# Side-chain swaps in a minibinder against a Pandoraea methylase

The target was a methylase from Pandoraea, possibly a single domain of it.

Target sequence: MSIRAGYDTWSTTYDNDENITRDLDSWVTEKQFANQAFQAVIDCGCGTGKNIPFFAARAESVLGMDFSAGMIGIARQKAVRPNVAFLEWDISQPWPVDSASHDLISCNLVLQHVERLDAVFAQVRRCLKPGGRFFISELHPIKKYQGSMARYVRNSEDLTVPAFDHQISHFLQAARQHQLRLVDMDEAWHDRDAGRPPRLVTFLFEKI

Starting minibinder sequence: SELSKLFKSFMRQIKQAYKDFKKKVKKVLKRAKKSGGKLTKKEKKELEKIAEKYVENTKNIGDQEQKKFKKAIKEEEKKQ

All structures and binding effects described here were computed, and only experiments could confirm them.

## p.Lys15Tyr + p.Lys59Gln

The first variant, p.Lys15Tyr + p.Lys59Gln, was strongly disfavored by the calculation. In the starting binder, Lys15 in helix 1 had grazed the target's Pro82, while Lys59 in helix 2 had rested against the target's Arg76. With an aromatic ring at the first position and a shorter, neutral amide at the second, no reliable complex was predicted. Neither swap could be blamed individually, and the starting sequence remained the working design.

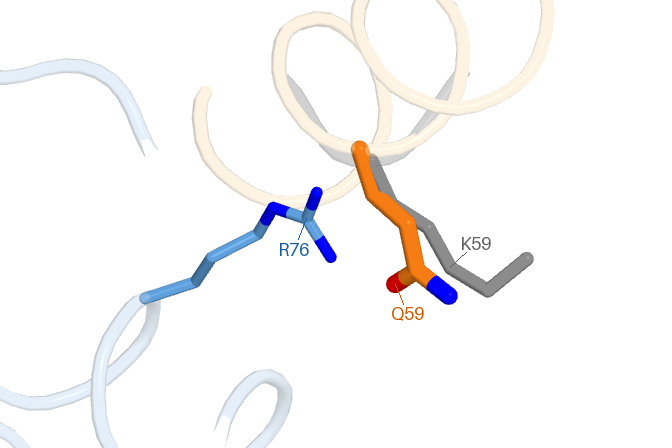
The p.Lys59Gln swap beside Arg76, with the old side chain in gray, the new one in orange and target residues in blue. The close-ups each come from a single predicted structure, whose polar contacts are dashed; the text counts only contacts that most of the models share.

## p.Glu56Phe

Predicted affinity was lower with p.Glu56Phe. Neither the glutamate nor the phenylalanine at this helix 2 position made lasting contact with the target, so the interface offered no explanation. Leaving a hydrophobic ring without a partner may have carried a cost, and Glu56 was retained.

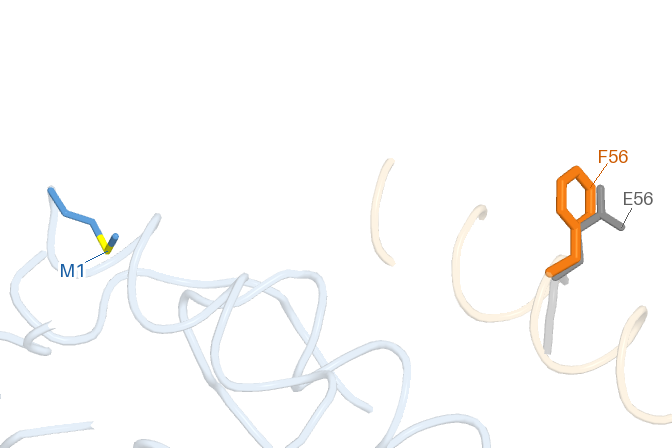
The p.Glu56Phe swap, shown with the target's Met1.

## p.Tyr54Val

The swap p.Tyr54Val gave a much lower predicted affinity. Tyr54, in helix 2, had lain against Val80 in a target loop, and the valine variant could not be placed on the target with confidence. Valine is hydrophobic but short, and its branched side chain suits a helix less well. The reach and broad face of the ring probably mattered, and the tyrosine stayed.

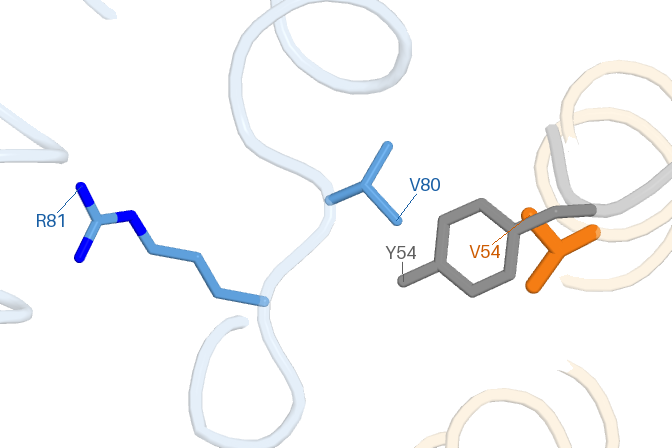
The p.Tyr54Val swap near the target's Val80 and Arg81.

## p.Lys24Gly

The calculation favored p.Lys24Gly, which became part of the working design. This helix 1 position had no persistent target contact before or after the swap. Glycine usually destabilizes helices, and the contacts did not account for the gain.

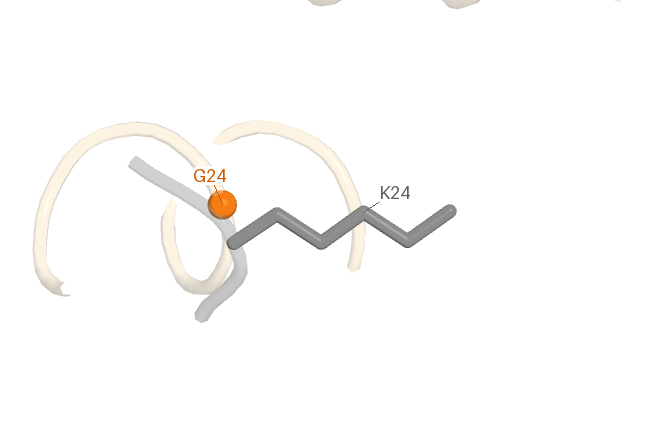
The p.Lys24Gly swap, with no target residue near enough to be drawn.

## p.Lys15Ile + p.Val55Asp

For p.Lys15Ile + p.Val55Asp, predicted affinity fell sharply, and the pair was dropped. The binder's Lys15 had only brushed Pro82, whereas its Val55, in helix 2, had sat against Arg76 and Gln77 of a target helix. An aspartate might in principle pair with that arginine, but the variant yielded no dependable binding arrangement. Burying the carboxylate, losing the lysine, or both could have been responsible.

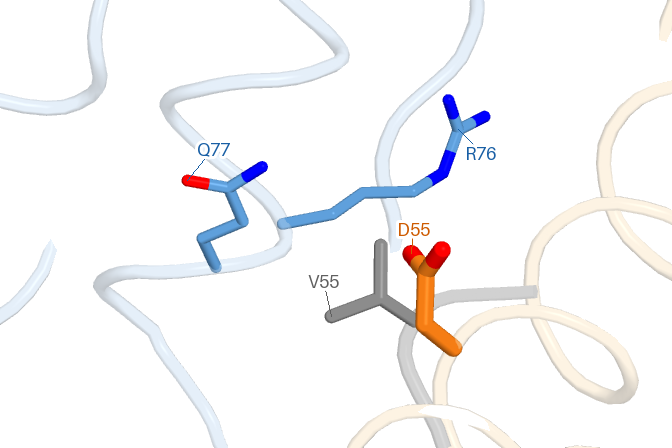
The p.Val55Asp swap beside the target's Arg76 and Gln77, with the variant overlaid on the earlier design's pose.

## p.Met11Glu + p.Lys15Leu

The combination p.Met11Glu + p.Lys15Leu was heavily disfavored by the calculation and was not kept. Met11, in binder helix 1, had touched the target's Asn83 and Ala85, and Lys15 had lightly met the neighboring Pro82. The variant's position on the target was uncertain. A charge facing the small, nonpolar Ala85 was a plausible cause. However, every variant that replaced Lys15 had fared badly, always alongside a second swap, so a role for the lysine could not be excluded.

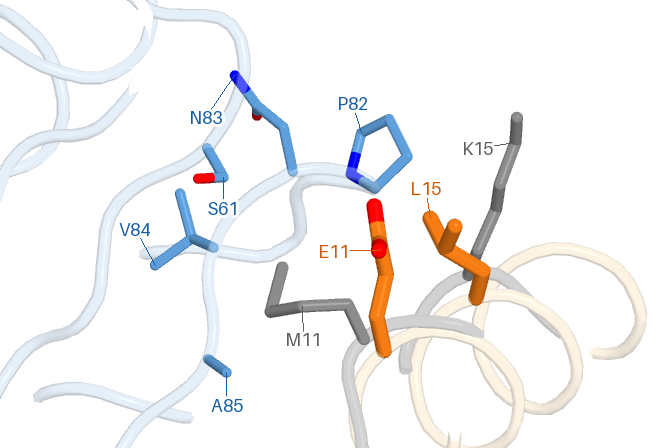
The p.Met11Glu + p.Lys15Leu swaps overlaid on the earlier design's pose, near the target's Ser61, Pro82, Asn83, Val84 and Ala85.

## p.Lys59Arg

With p.Lys59Arg, predicted affinity was essentially unchanged. The binder's new arginine leaned against the target's Arg76 just as the lysine had. Since both partners were positive, the contact probably relied on their long hydrocarbon stems, which either residue could supply. The working design kept Lys59.

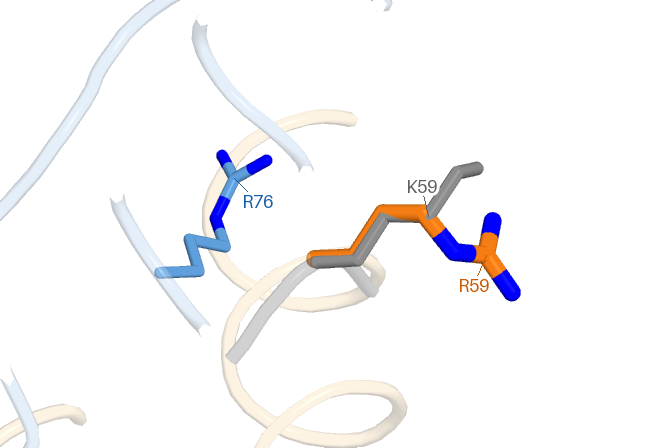
The p.Lys59Arg swap next to the target's Arg76.

## p.Phe69Leu

The variant p.Phe69Leu had a far lower predicted affinity. Leucine at this helix 2 position still met the target's Leu87, Trp89 and Pro96, as phenylalanine had. Elsewhere, the binder's Glu65 gained contact with Leu87 and its Ile73 with Pro96, while its Phe7 lost Val97. Keeping the same neighbors was evidently insufficient. A flat aromatic ring may have filled the space among tryptophan, proline and leucine better than a smaller aliphatic group, and Phe69 was retained.

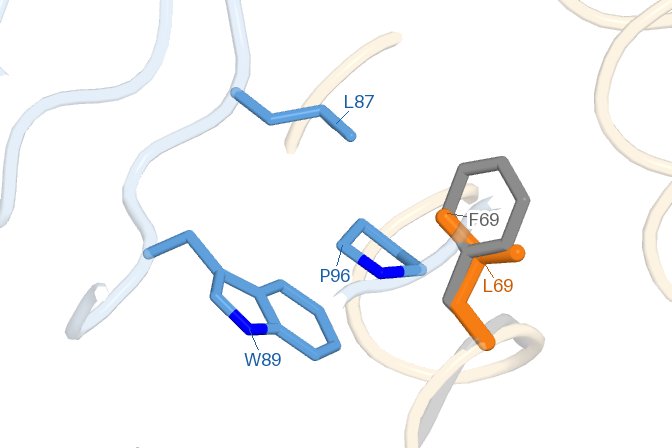
The p.Phe69Leu swap among the target's Leu87, Trp89 and Pro96.

## p.Val55Ser

The calculation was indifferent to p.Val55Ser. The binder's valine had been in firm contact with Arg76 and Gln77, which serine reached only marginally. That this cost nothing appreciable suggested that close packing here contributed little, and that a small, neutral polar group was acceptable beside these polar target residues. Val55 stayed in the working design.

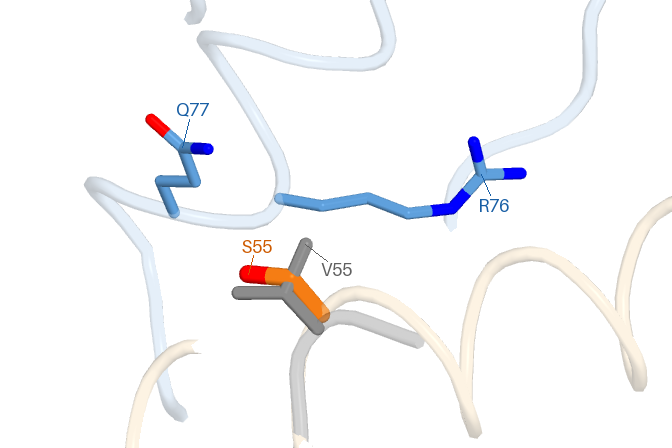
The p.Val55Ser swap facing the target's Arg76 and Gln77.

## p.Phe7Met

Predicted affinity was higher with p.Phe7Met, and the swap was carried forward. Phe7, in binder helix 1, had pressed against the target's Leu63 and Val97, whereas methionine made only light contact with Leu63, Pro96 and Val97. More extensive packing therefore did not explain the gain. A flexible, nonpolar chain may have fitted this hydrophobic patch with less strain than a rigid ring.

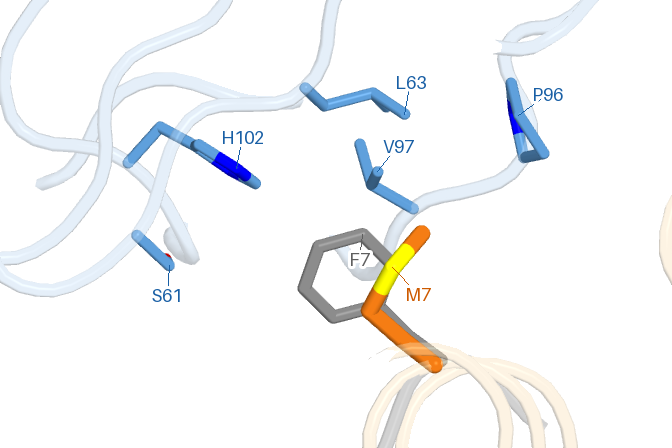
The p.Phe7Met swap, with target residues including Leu63, Pro96 and Val97.

## p.Met11Phe + p.Ala51Leu

Together, p.Met11Phe + p.Ala51Leu were favored by the calculation, and both entered the working design. The binder's Met11 had contacted Asn83, Val84 and Ala85. Phenylalanine kept these partners and extended to Ser61, Val62 and Leu63, thereby spanning two target strands. In helix 2, Ala51 had made no stable contact, while leucine just reached Gln77 and Val80. The binder's Asp63 also came close to the target's Glu88, a potentially repulsive pairing. The wider coverage by the ring was the likelier source of the gain, although neither swap was tested alone.

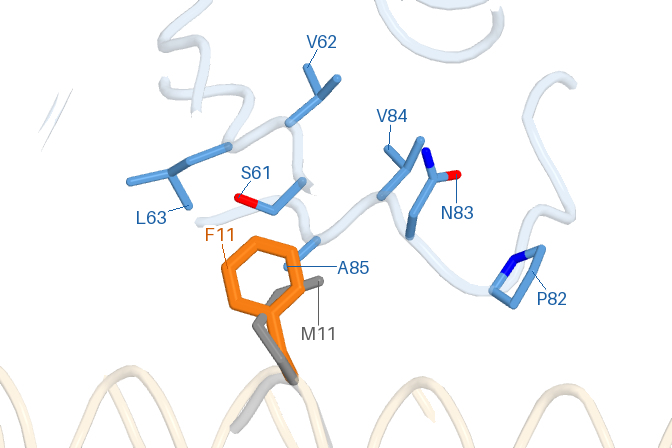
The p.Met11Phe swap, with the target's Ser61 to Leu63 and Pro82 to Ala85.

## p.Lys22Asp + p.Val55Ala

Introducing p.Lys22Asp + p.Val55Ala left predicted affinity about where it had been. Position 22, in binder helix 1, had no regular target partner with either charge. Alanine at 55 kept the contact with Gln77 but gave up Arg76, and the binder's Leu51 settled more firmly against Gln77. As with serine, a smaller side chain at 55 appeared tolerable, here perhaps with help from the leucine. Neither swap was adopted.

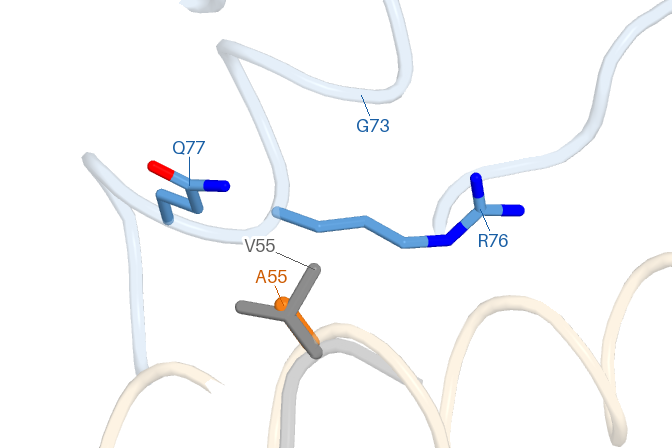
The p.Val55Ala swap near the target's Gly73, Arg76 and Gln77.

## p.Gln66Thr

The variant p.Gln66Thr was neither favored nor disfavored by the calculation. Gln66, in binder helix 2, had formed a hydrogen bond to the backbone of Glu88 and rested against Trp89. The shorter threonine preserved only the tryptophan contact. The hydrogen bond thus seemed dispensable, perhaps because water could satisfy the same backbone group. The working design kept its glutamine.

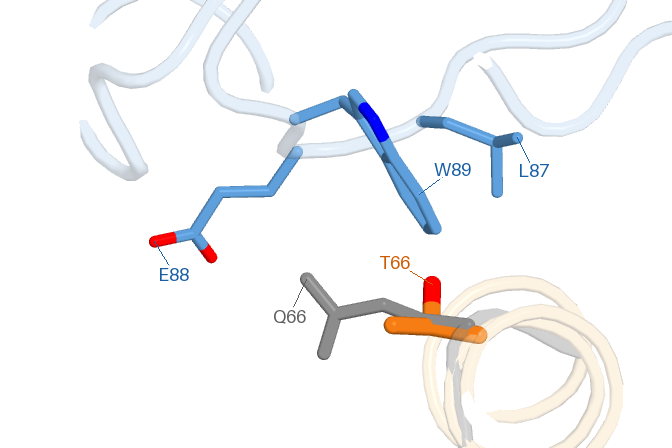
The p.Gln66Thr swap alongside the target's Leu87, Glu88 and Trp89.

## p.Phe10Gln

A large drop in predicted affinity followed p.Phe10Gln. In binder helix 1, Phe10 had covered Ala85 and Leu87 on a target strand, but glutamine retained only Ala85. The binder's Phe11 also lost Leu63, and its Ile14 lost Ala85.

Several other changes looked helpful: the binder's Tyr54 gained a hydrogen bond to the Arg81 backbone, its Thr58 backbone bonded to Arg76, its Gln66 met Glu88, and its Asp63 no longer lay near Glu88. These apparently could not offset the loss of nonpolar packing along the strands, and Phe10 was kept.

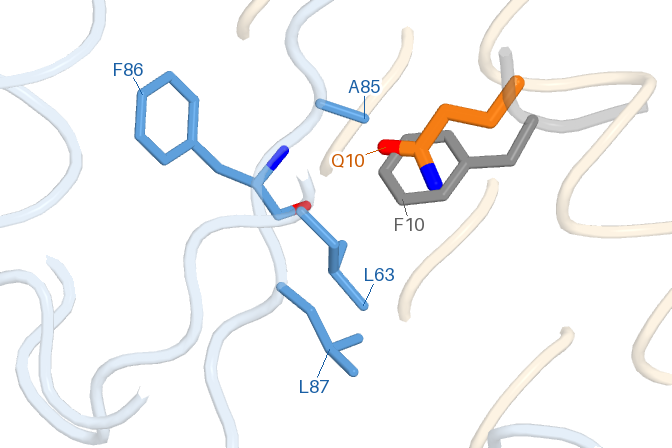
The p.Phe10Gln swap, with the target's Leu63, Ala85, Phe86 and Leu87.

## p.Phe11Ser

The calculation strongly disfavored p.Phe11Ser. The binder's Phe11 had bridged the target segments Ser61 to Leu63 and Asn83 to Ala85, and with serine no credible complex emerged. A small hydroxyl-bearing side chain could hardly cover that surface. This single swap supported a need for nonpolar bulk at 11, consistent with the earlier methionine and glutamate results, and phenylalanine remained.

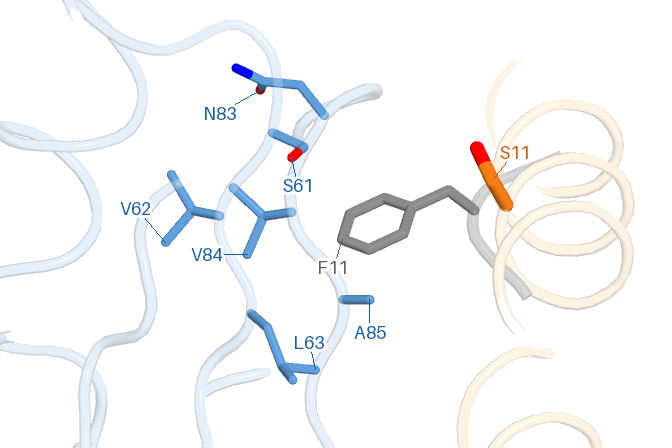
The p.Phe11Ser swap overlaid on the earlier design's pose, with the target's Ser61 to Leu63 and Asn83 to Ala85.

## p.Leu29Glu

No appreciable change in predicted affinity accompanied p.Leu29Glu. Neither residue at this helix 1 position engaged the target consistently, which probably explained why a new charge was tolerated. The swap was not taken up.

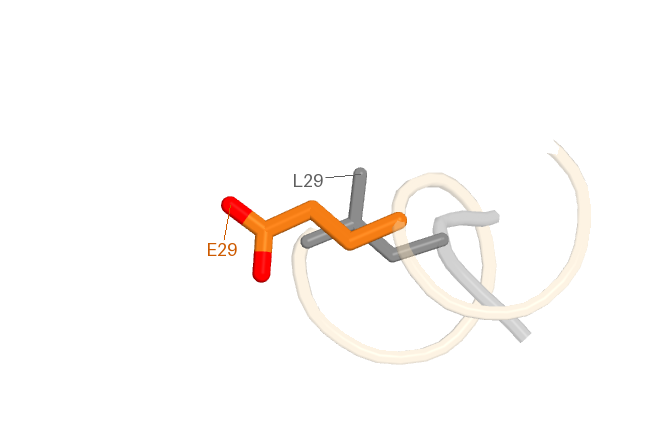
The p.Leu29Glu swap, with no target residue close enough to show.

## p.Ile14Thr + p.Gln66Val

Predicted affinity was far lower for p.Ile14Thr + p.Gln66Val, and the working design stood. Ile14, in binder helix 1, had lain against Ala85, while Gln66 had engaged the Glu88 backbone and Trp89. The variant's binding mode could not be reliably modelled. Because threonine, similar in shape to valine, had been tolerated at 66, suspicion fell mainly on the smaller, more polar residue at 14, though the pair did not isolate it.

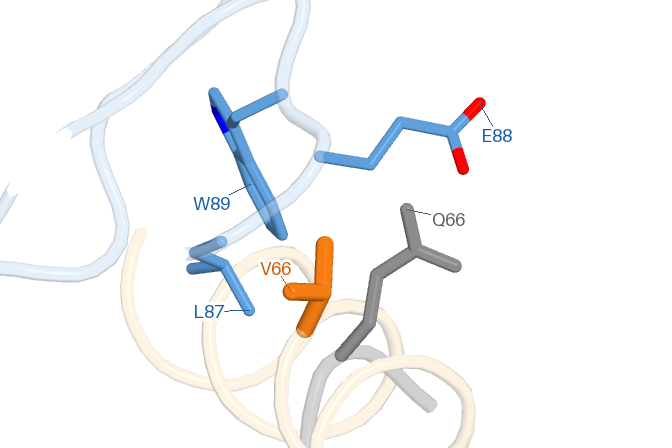
The p.Gln66Val swap overlaid on the earlier design's pose, beside the target's Leu87, Glu88 and Trp89.

## p.Met7Glu

The swap p.Met7Glu was sharply disfavored by the calculation and was discarded. In the working design, the binder's Met7 had by then nestled against the target's Leu63, but the glutamate variant found no well-defined placement. The hydrophobic patch had accommodated both phenylalanine and methionine, and it probably could not compensate for stripping water from a carboxylate.

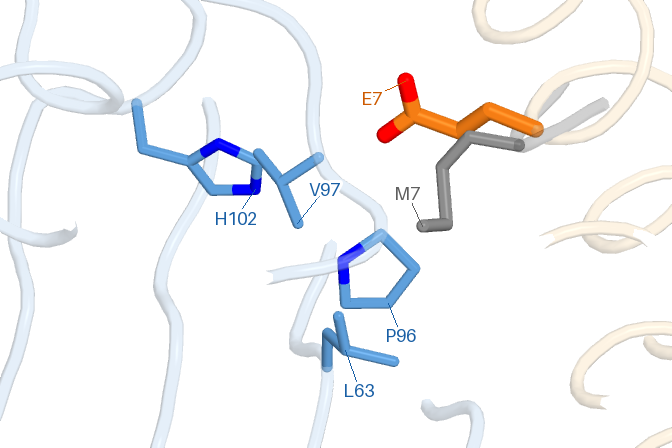
The p.Met7Glu swap overlaid on the earlier design's pose, near the target's Leu63, Pro96, Val97 and His102.

## The final design

The best design overall carried p.Phe7Met + p.Met11Phe + p.Lys24Gly + p.Ala51Leu. Its predicted affinity was much higher than that of the starting binder, and its interface was modelled with confidence.

Final sequence: SELSKLMKSFFRQIKQAYKDFKKGVKKVLKRAKKSGGKLTKKEKKELEKILEKYVENTKNIGDQEQKKFKKAIKEEEKKQ

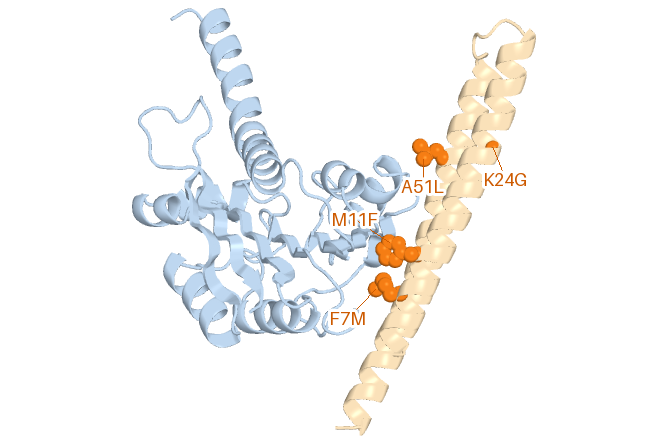
The whole final complex, with the target in pale blue, the binder in pale orange and side chains that differ from the start as orange spheres.

## What the predictions favored against this target

The predictions favored nonpolar coverage of the target's strands and adjoining loops. On binder helix 1, this meant a flexible methionine at 7 against Leu63, phenylalanine at 10 over Ala85 and Leu87, and a large hydrophobic residue, probably best phenylalanine, at 11 across both strands. Isoleucine at 14 likely helped as well. On helix 2, they favored aromatic rings at 54, against Val80, and at 69, among Leu87, Trp89 and Pro96. The binder's Tyr18 and Phe21 near Val80, its Lys70 and Ile73 near Trp89, and the hydrogen bond from its Ser1 to Asp98 also contributed contacts but were never varied.

There was more latitude elsewhere, since binder position 55 accepted small neutral residues, 59 accepted lysine or arginine, and 66 could forgo its hydrogen bond. Outside the interface, glycine was favored at 24 and phenylalanine disfavored at 56, both for unclear reasons. The predictions argued chiefly against polar or charged residues at 7, 10 and 11, and against smaller aliphatic replacements for the rings at 54 and 69. Replacing Lys15 or placing aspartate at 55 also warranted caution, although both were seen only in combined swaps.